# Mutating a minibinder against a bacterial PIN domain-containing protein

Target, a bacterial PIN domain-containing protein: MIDTNAVIDYLGNKLPGAGMDFMNSVVDAVPNLSVITKIEVLDFNTPNEHYQLLIGFMNDVRVIDLTESIVEKCIEICKNHKTKLPDALIAATALVHGLTILTRNTKDFQSIAGLGYVNPYEL

Starting minibinder: ERRDRTLYYQKLFQAVYYLIPEEYERALRRAKGEEEAEEIRRRRRERVRDLREIRRELDRLERRGELPSAWRLVRDVVESLARYVDRLEQ

Predicted structure:
Amino acid sequence: MIDTNAVIDYLGNKLPGAGMDFMNSVVDAVPNLSVITKIEVLDFNTPNEHYQLLIGFMNDVRVIDLTESIVEKCIEICKNHKTKLPDALIAATALVHGLTILTRNTKDFQSIAGLGYVNPYEL
Amino acid sequence: ERRDRTLYYQKLFQAVYYLIPEEYERALRRAKGEEEAEEIRRRRRERVRDLREIRRELDRLERRGELPSAWRLVRDVVESLARYVDRLEQ
Repeated sequence: MIDTNAVIDYLGNKLPGAGMDFMNSVVDAVPNLSVITKIEVLDFNTPNEHYQLLIGFMNDVRVIDLTESIVEKCIEICKNHKTKLPDALIAATALVHGLTILTRNTKDFQSIAGLGYVNPYEL
Repeated sequence: ERRDRTLYYQKLFQAVYYLIPEEYERALRRAKGEEEAEEIRRRRRERVRDLREIRRELDRLERRGELPSAWRLVRDVVESLARYVDRLEQ
């Protein structure tokens, strides 16, 4: 499950070469995003052409909506950790769906038990 | 296919900051010397070539009736950026 910075840097060709290769293989499958990540990516104040390309990319991926089970898992995470709400929702989505988080900021997720993460900047 | 669309998203995404005049001018103002400024100008020329190649391919597919509707956003961005390039070459 791809986080906001990884989406932007993948499209901008700004990941290290091994990271770009890894992300290409992820995108060749059906890549997954949290709806929170979709909001964060599209919330940037960018030129209209960038916004349209981001919309096009979002139409090509699986965007996972918030469900009751994700909300319940998020509440559990927030009670047991000092994780900020957006990150807790992302972590909850990944845990409920058995997905690994692709993020530069692995420290934001390290304390959450059972959560897999990979940093595509350090492969 | 989706892989090919993603490649065009990447090429166009990189092109936006070099082909939109305000963004290109901002990059030149932030350049730390003439060597960096010339590299920015070189990259813009490359992005113009990339845009024209993508535009030619989309035109070819459209004339043959082979351009799927999923490519409409790619086409729209290409035409928007091409208007900036065409203004400079009049």

All structures and binding outcomes below were computed, not measured.

## Step 1: Glu23Leu

Binding-wise, the Glu23Leu variant was predicted to be greatly impaired relative to the starting design, the initial reference. In binder helix 2, Glu23 had only grazed target Pro47, and leucine found no stable contact. Binder Phe13 also lost its backbone hydrogen bond to target His50, suggesting a shift beyond the mutated site. The mutation was dropped.

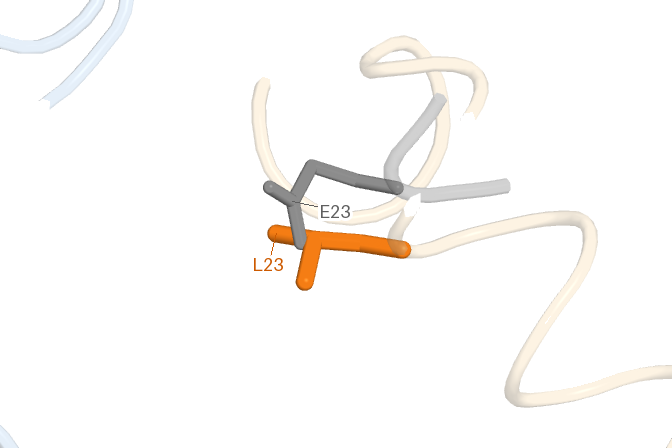
Glu23Leu with the old binder overlaid on the new pose, old side chain gray and new orange; target residues, blue in the close-ups, are too distant to appear here. Throughout, dashed lines are the polar contacts of just the one model drawn; only those that persist from model to model count as bonds in the text.

## Step 2: Tyr84Trp

Variant Tyr84Trp was predicted to roughly preserve affinity. Tyr84, in binder helix 4, had brushed target Glu49, and tryptophan hydrogen-bonded to it. The bond brought no clear benefit, so the reference stood.

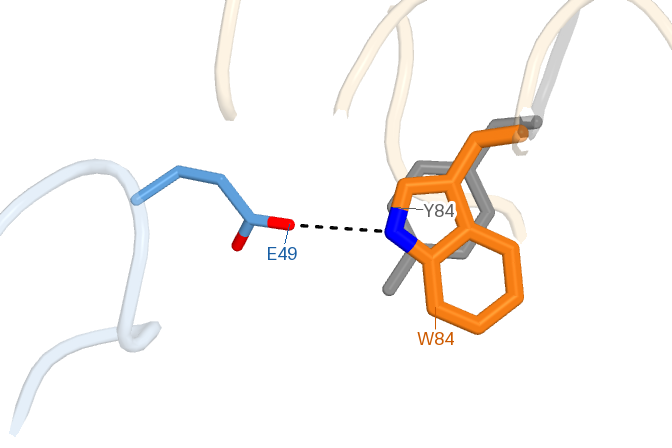
Tyr84Trp with target Glu49.

## Step 3: Ser80Ala

Modeling suggested that, upon Ser80Ala, the binder lost affinity. Ser80, in helix 4, had packed against target Glu49 and hydrogen-bonded to it, whereas alanine, lacking the hydroxyl, hardly reached it. Binder Leu81 also left Glu49, and Phe13 left target Leu53. New bonds from binder Tyr84 to target Glu49 and binder Arg2 to target Asp60 apparently did not compensate. Serine stayed.

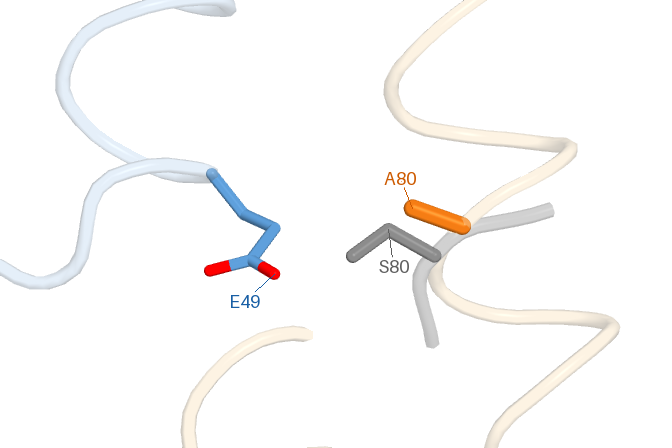
Ser80Ala with target Glu49.

## Step 4: Tyr9Ile

For binding, the Tyr9Ile variant was computed to be improved. In binder helix 1, Tyr9 had rested on target Gly56 and Phe57, hydrogen-bonding to the Gly56 backbone and to Asp60. Isoleucine gave up those bonds and packed on target Leu53 and Gly56, while binder Tyr17 gained contact with target Pro47. A smaller nonpolar side chain probably fitted this largely hydrophobic helix face better. This became the reference.

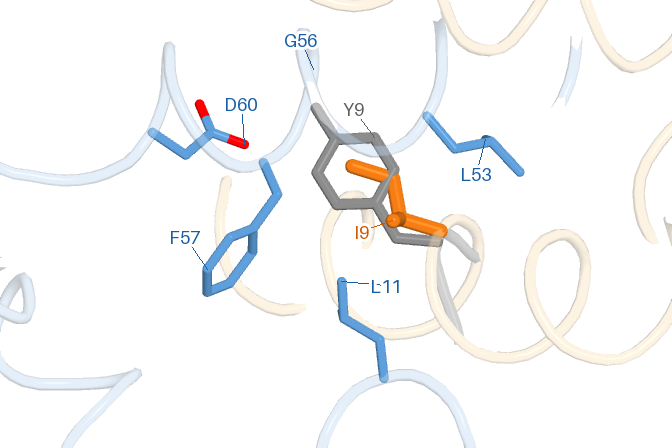
Tyr9Ile with target Leu11, Leu53, Gly56, Phe57 and Asp60.

## Step 5: Tyr17Phe and Glu23Leu

The variant combining Tyr17Phe and Glu23Leu was predicted to lower affinity sharply. Tyr17, in binder helix 1, had packed on target Pro47 and His50, but phenylalanine held no lasting contact. Binder Glu23 now sat against Pro47, which leucine only skimmed. The binder thus seemed to loosen around Pro47, though the pairing left each mutation's share unknown. Neither was kept.

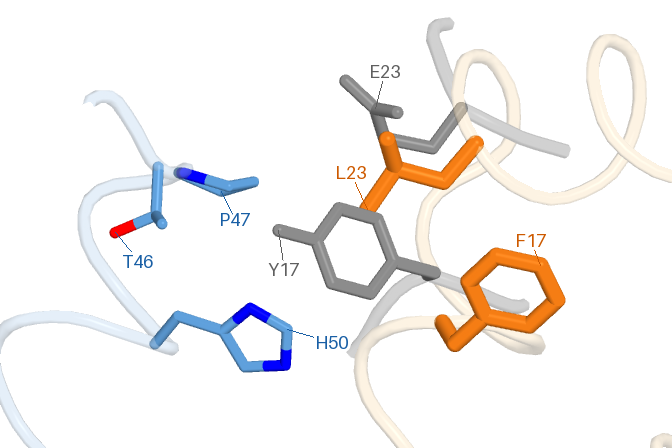
Tyr17Phe and Glu23Leu with target Thr46, Pro47 and His50.

## Step 6: Arg72Asp

Modeling indicated that, with Arg72Asp, the binder retained about the same affinity. Neither residue at this helix 4 position touched the target consistently, which probably explained why reversing the charge mattered little. The reference was unchanged.

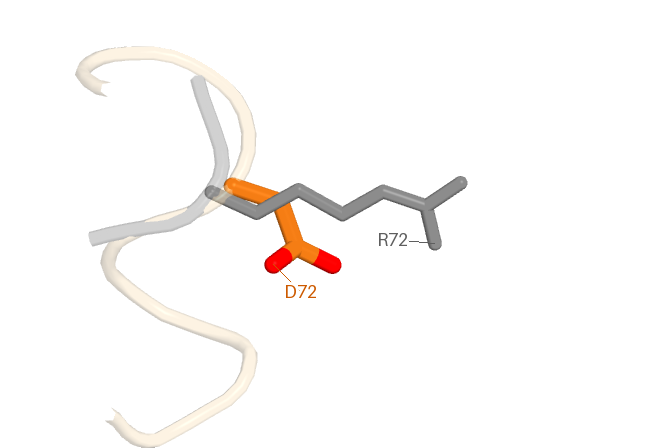
Arg72Asp, with no target residue near enough to draw.

## Step 7: Glu23Leu

Glu23Leu, tried alone on the Ile9 reference, left predicted binding severely impaired. Glutamate's packing on target Pro47 dwindled to a glancing contact with leucine, and binder Tyr17 lost Pro47 too. This mutation alone could therefore have accounted for the decline in step 5. It was again discarded.

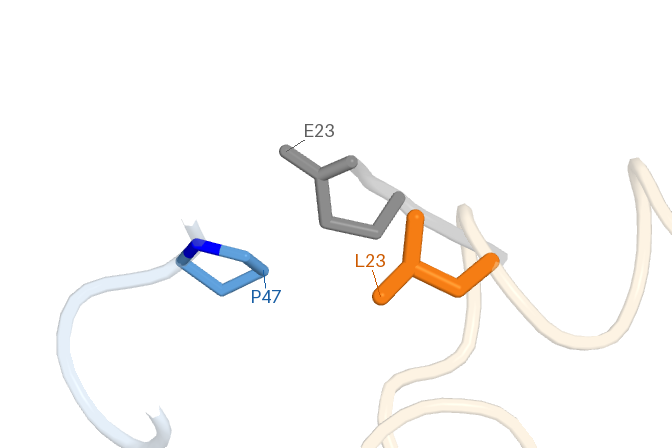
Glu23Leu with target Pro47.

## Step 8: Val16Gly and Glu23Leu

The Val16Gly and Glu23Leu variant was predicted to enhance affinity. Val16, in binder helix 1, had packed on target Pro47, Glu49 and His50; glycine just brushed His50. This time binder Leu23 did pack on Pro47. Along helix 1, Thr6, Gln14 and Tyr17 gained contacts with target Phe57, Asn13 and Lys14, respectively, although Tyr17 left Pro47 and binder Val77 left target Glu49.

Removing the valine side chain may have let the binder settle so that leucine could meet the nonpolar proline ring. Gly16 turned a harmful mutation into part of a favorable pair, but was never tested alone. Both mutations entered the reference.

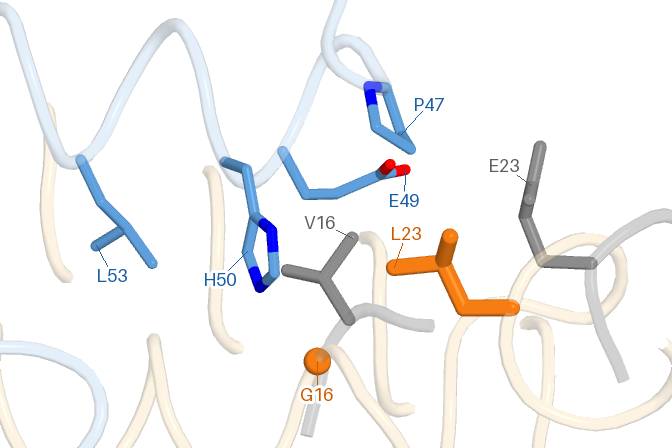
Val16Gly and Glu23Leu with target Pro47, Glu49, His50 and Leu53.

## Step 9: Arg2Asp and Phe13Ile

Modeling suggested that, upon Arg2Asp and Phe13Ile, the binder lost much of its affinity. No reliable bound arrangement emerged. In binder helix 1, Arg2 had hydrogen-bonded to the backbone of target Val27 and Asp28 and packed on Val30 and Asp60. Binder Phe13 had lain against target Leu11, Gly12, His50, Leu53 and Leu54. Aspartate might have been repelled by the acidic patch, and isoleucine might have underfilled the ring's site. Either could have been responsible, and both were rejected.

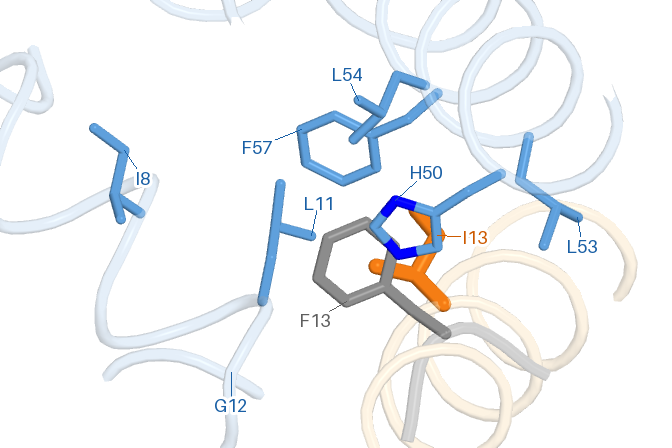
Phe13Ile with target Ile8, Leu11, Gly12, His50, Leu53, Leu54 and Phe57.

## Step 10: Thr6Arg

In binding terms, the Thr6Arg variant was computed to be impaired. Thr6, in binder helix 1, had packed on target Val27 and Phe57. Arginine kept Val27, hydrogen-bonded to target Tyr10 and Asn24, and formed a salt bridge with Asp28. However, both it and binder Ile9 lost Phe57, and binder Arg2 lost target Val30. The new polar bonds apparently could not replace that packing, so threonine stayed.

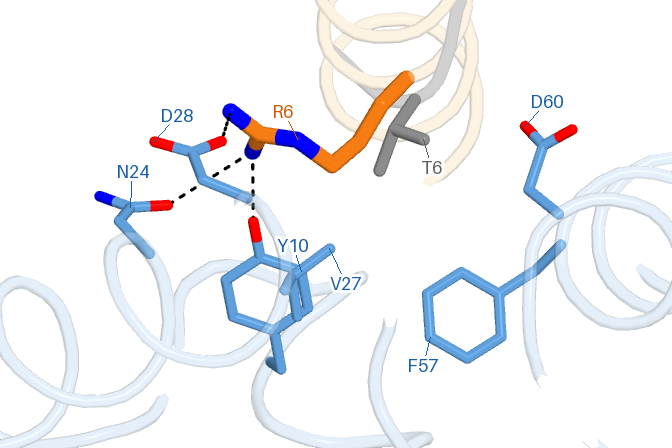
Thr6Arg with target Tyr10, Asn24, Val27, Asp28, Phe57 and Asp60.

## Step 11: Tyr17Phe

Variant Tyr17Phe was modeled as roughly affinity-preserving. Binder Tyr17 had packed on target Lys14 and His50, and phenylalanine kept only His50. The hydroxyl seemed dispensable in this background, but the reference was not replaced.

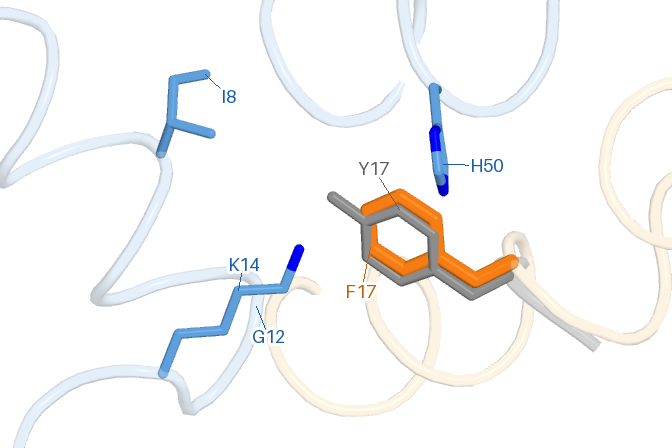
Tyr17Phe with target Ile8, Gly12, Lys14 and His50.

## Step 12: Leu73Pro

With Leu73Pro, the models suggested, the binder largely held its affinity. In helix 4, Leu73 had covered target Gln52, Ile55 and Gly56, while proline reached only Gly56. Binder Val77 regained target Glu49, perhaps offsetting the loss. Proline often disrupts helices, yet carried no evident cost here. The reference kept leucine.

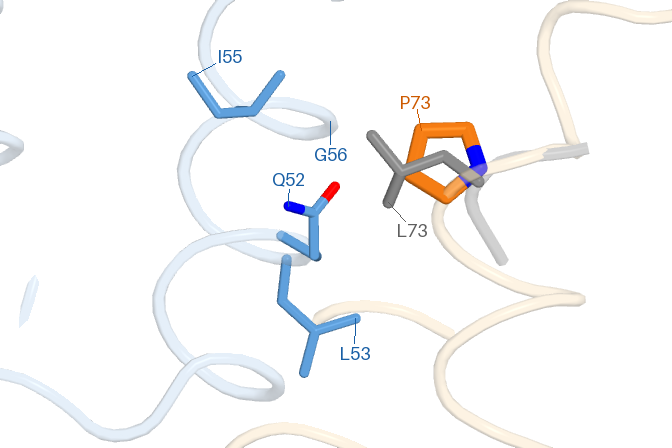
Leu73Pro with target Gln52, Leu53, Ile55 and Gly56.

## Step 13: Arg64Ala

Binding-wise, the Arg64Ala variant was predicted to be essentially unchanged. Position 64, in binder helix 3, made no persistent target contact before or after, so trimming it presumably spared the interface. It was not carried forward.

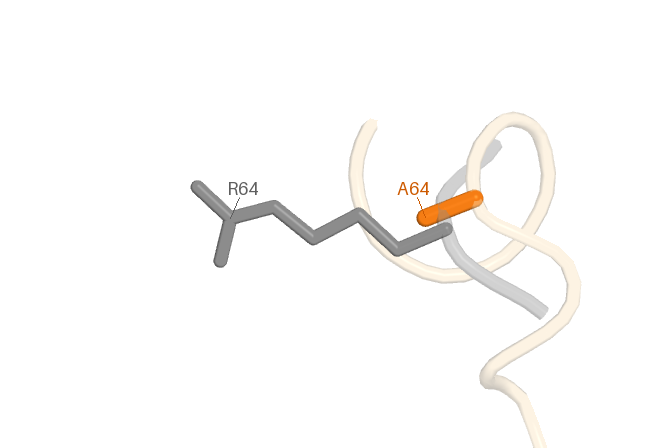
Arg64Ala, with no target residue close enough to show.

## Step 14: Leu12Phe

Variant Leu12Phe was computed to lower affinity steeply. Leu12, in binder helix 1, had packed on target Leu53, and with phenylalanine the complex could not be modeled with confidence. The larger, rigid ring may have crowded the interface or the binder's own helices, though no contacts were available to show this. Leucine was retained.

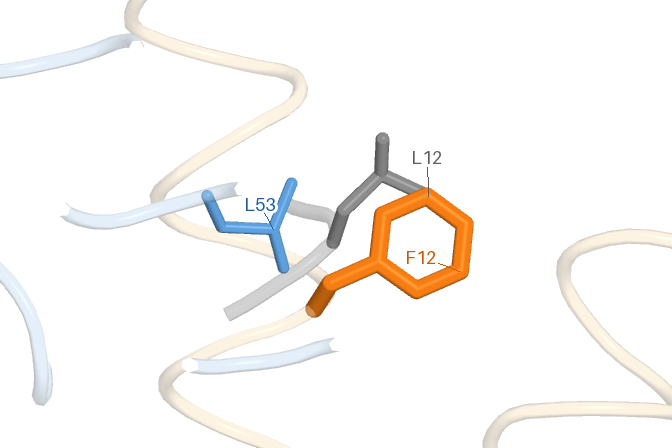
Leu12Phe with target Leu53.

## Step 15: Tyr17Phe and Leu73Pro

Modeling suggested that, upon Tyr17Phe and Leu73Pro together, the binder kept similar affinity. As in the single variants, binder Phe17 held target His50 but not Lys14, Pro73 held only target Gly56, and Val77 picked up target Glu49. The two tolerated mutations remained tolerated in combination, and the reference stood.

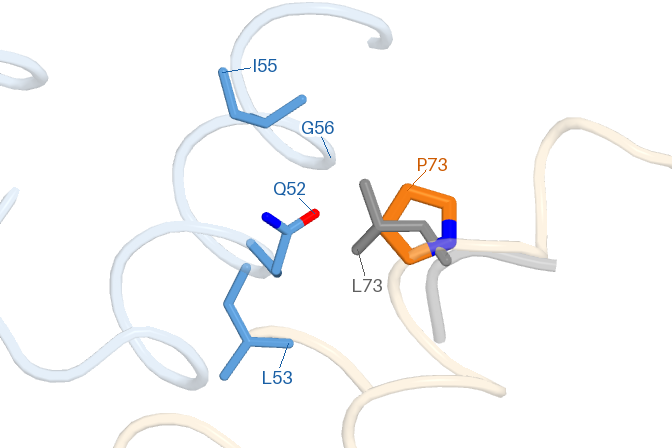
Leu73Pro with target Gln52, Leu53, Ile55 and Gly56.

## Step 16: Tyr17Phe and Glu53Ala

The Tyr17Phe and Glu53Ala variant showed little change in predicted binding. Binder Phe17 here preserved both of tyrosine's contacts, target Lys14 and His50. Binder position 53, in helix 3, had no regular target contact as either glutamate or alanine. Neither mutation was adopted.

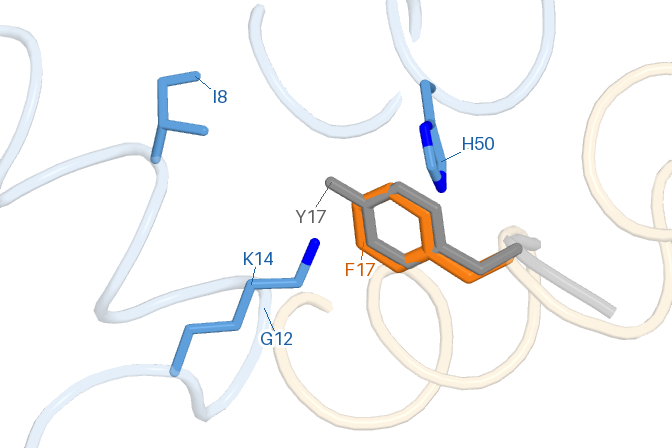
Tyr17Phe with target Ile8, Gly12, Lys14 and His50.

## The resulting design

The best design came from step 8 and carried Tyr9Ile, Val16Gly and Glu23Leu. Its interface was modeled with confidence, and its predicted binding was far better than that of the starting design.

Final sequence: ERRDRTLYIQKLFQAGYYLIPELYERALRRAKGEEEAEEIRRRRRERVRDLREIRRELDRLERRGELPSAWRLVRDVVESLARYVDRLEQ

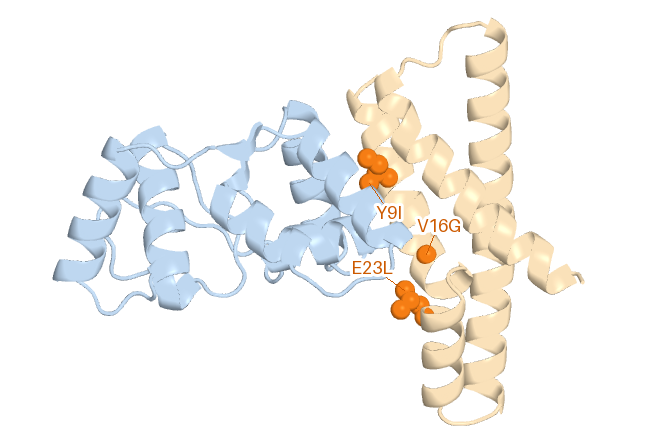
The final complex, target pale blue and binder pale orange, with side chains that differ from the start as orange spheres.

## What the target wants

The predictions favored a nonpolar center on binder helix 1: compact Thr6 and Ile9 against target Phe57, with Ile9 and Leu12 on target Leu53. Binder Phe13 spanned target Leu11, Gly12, His50, Leu53 and Leu54, although it was never mutated alone. Near target Pro47, Leu23 was favored only alongside Gly16, in a design where binder Ile20 packed on target Pro47, Glu49 and His50. Either tyrosine or phenylalanine served at binder position 17.

Around that center, the best models met the target's acidic residues with polar partners: binder Arg2, Arg3 and Arg5 at Asp28 and Asp60, and the Ser80 hydroxyl at Glu49. The mutations tried at binder positions 53, 64, 72, 73 and 84 mattered little.

The predictions argued against arginine at binder position 6, phenylalanine at 12, alanine at 80, Leu23 alongside Val16, and Asp2 combined with Ile13. At positions 6 and 9, they favored close nonpolar packing over additional hydrogen bonds.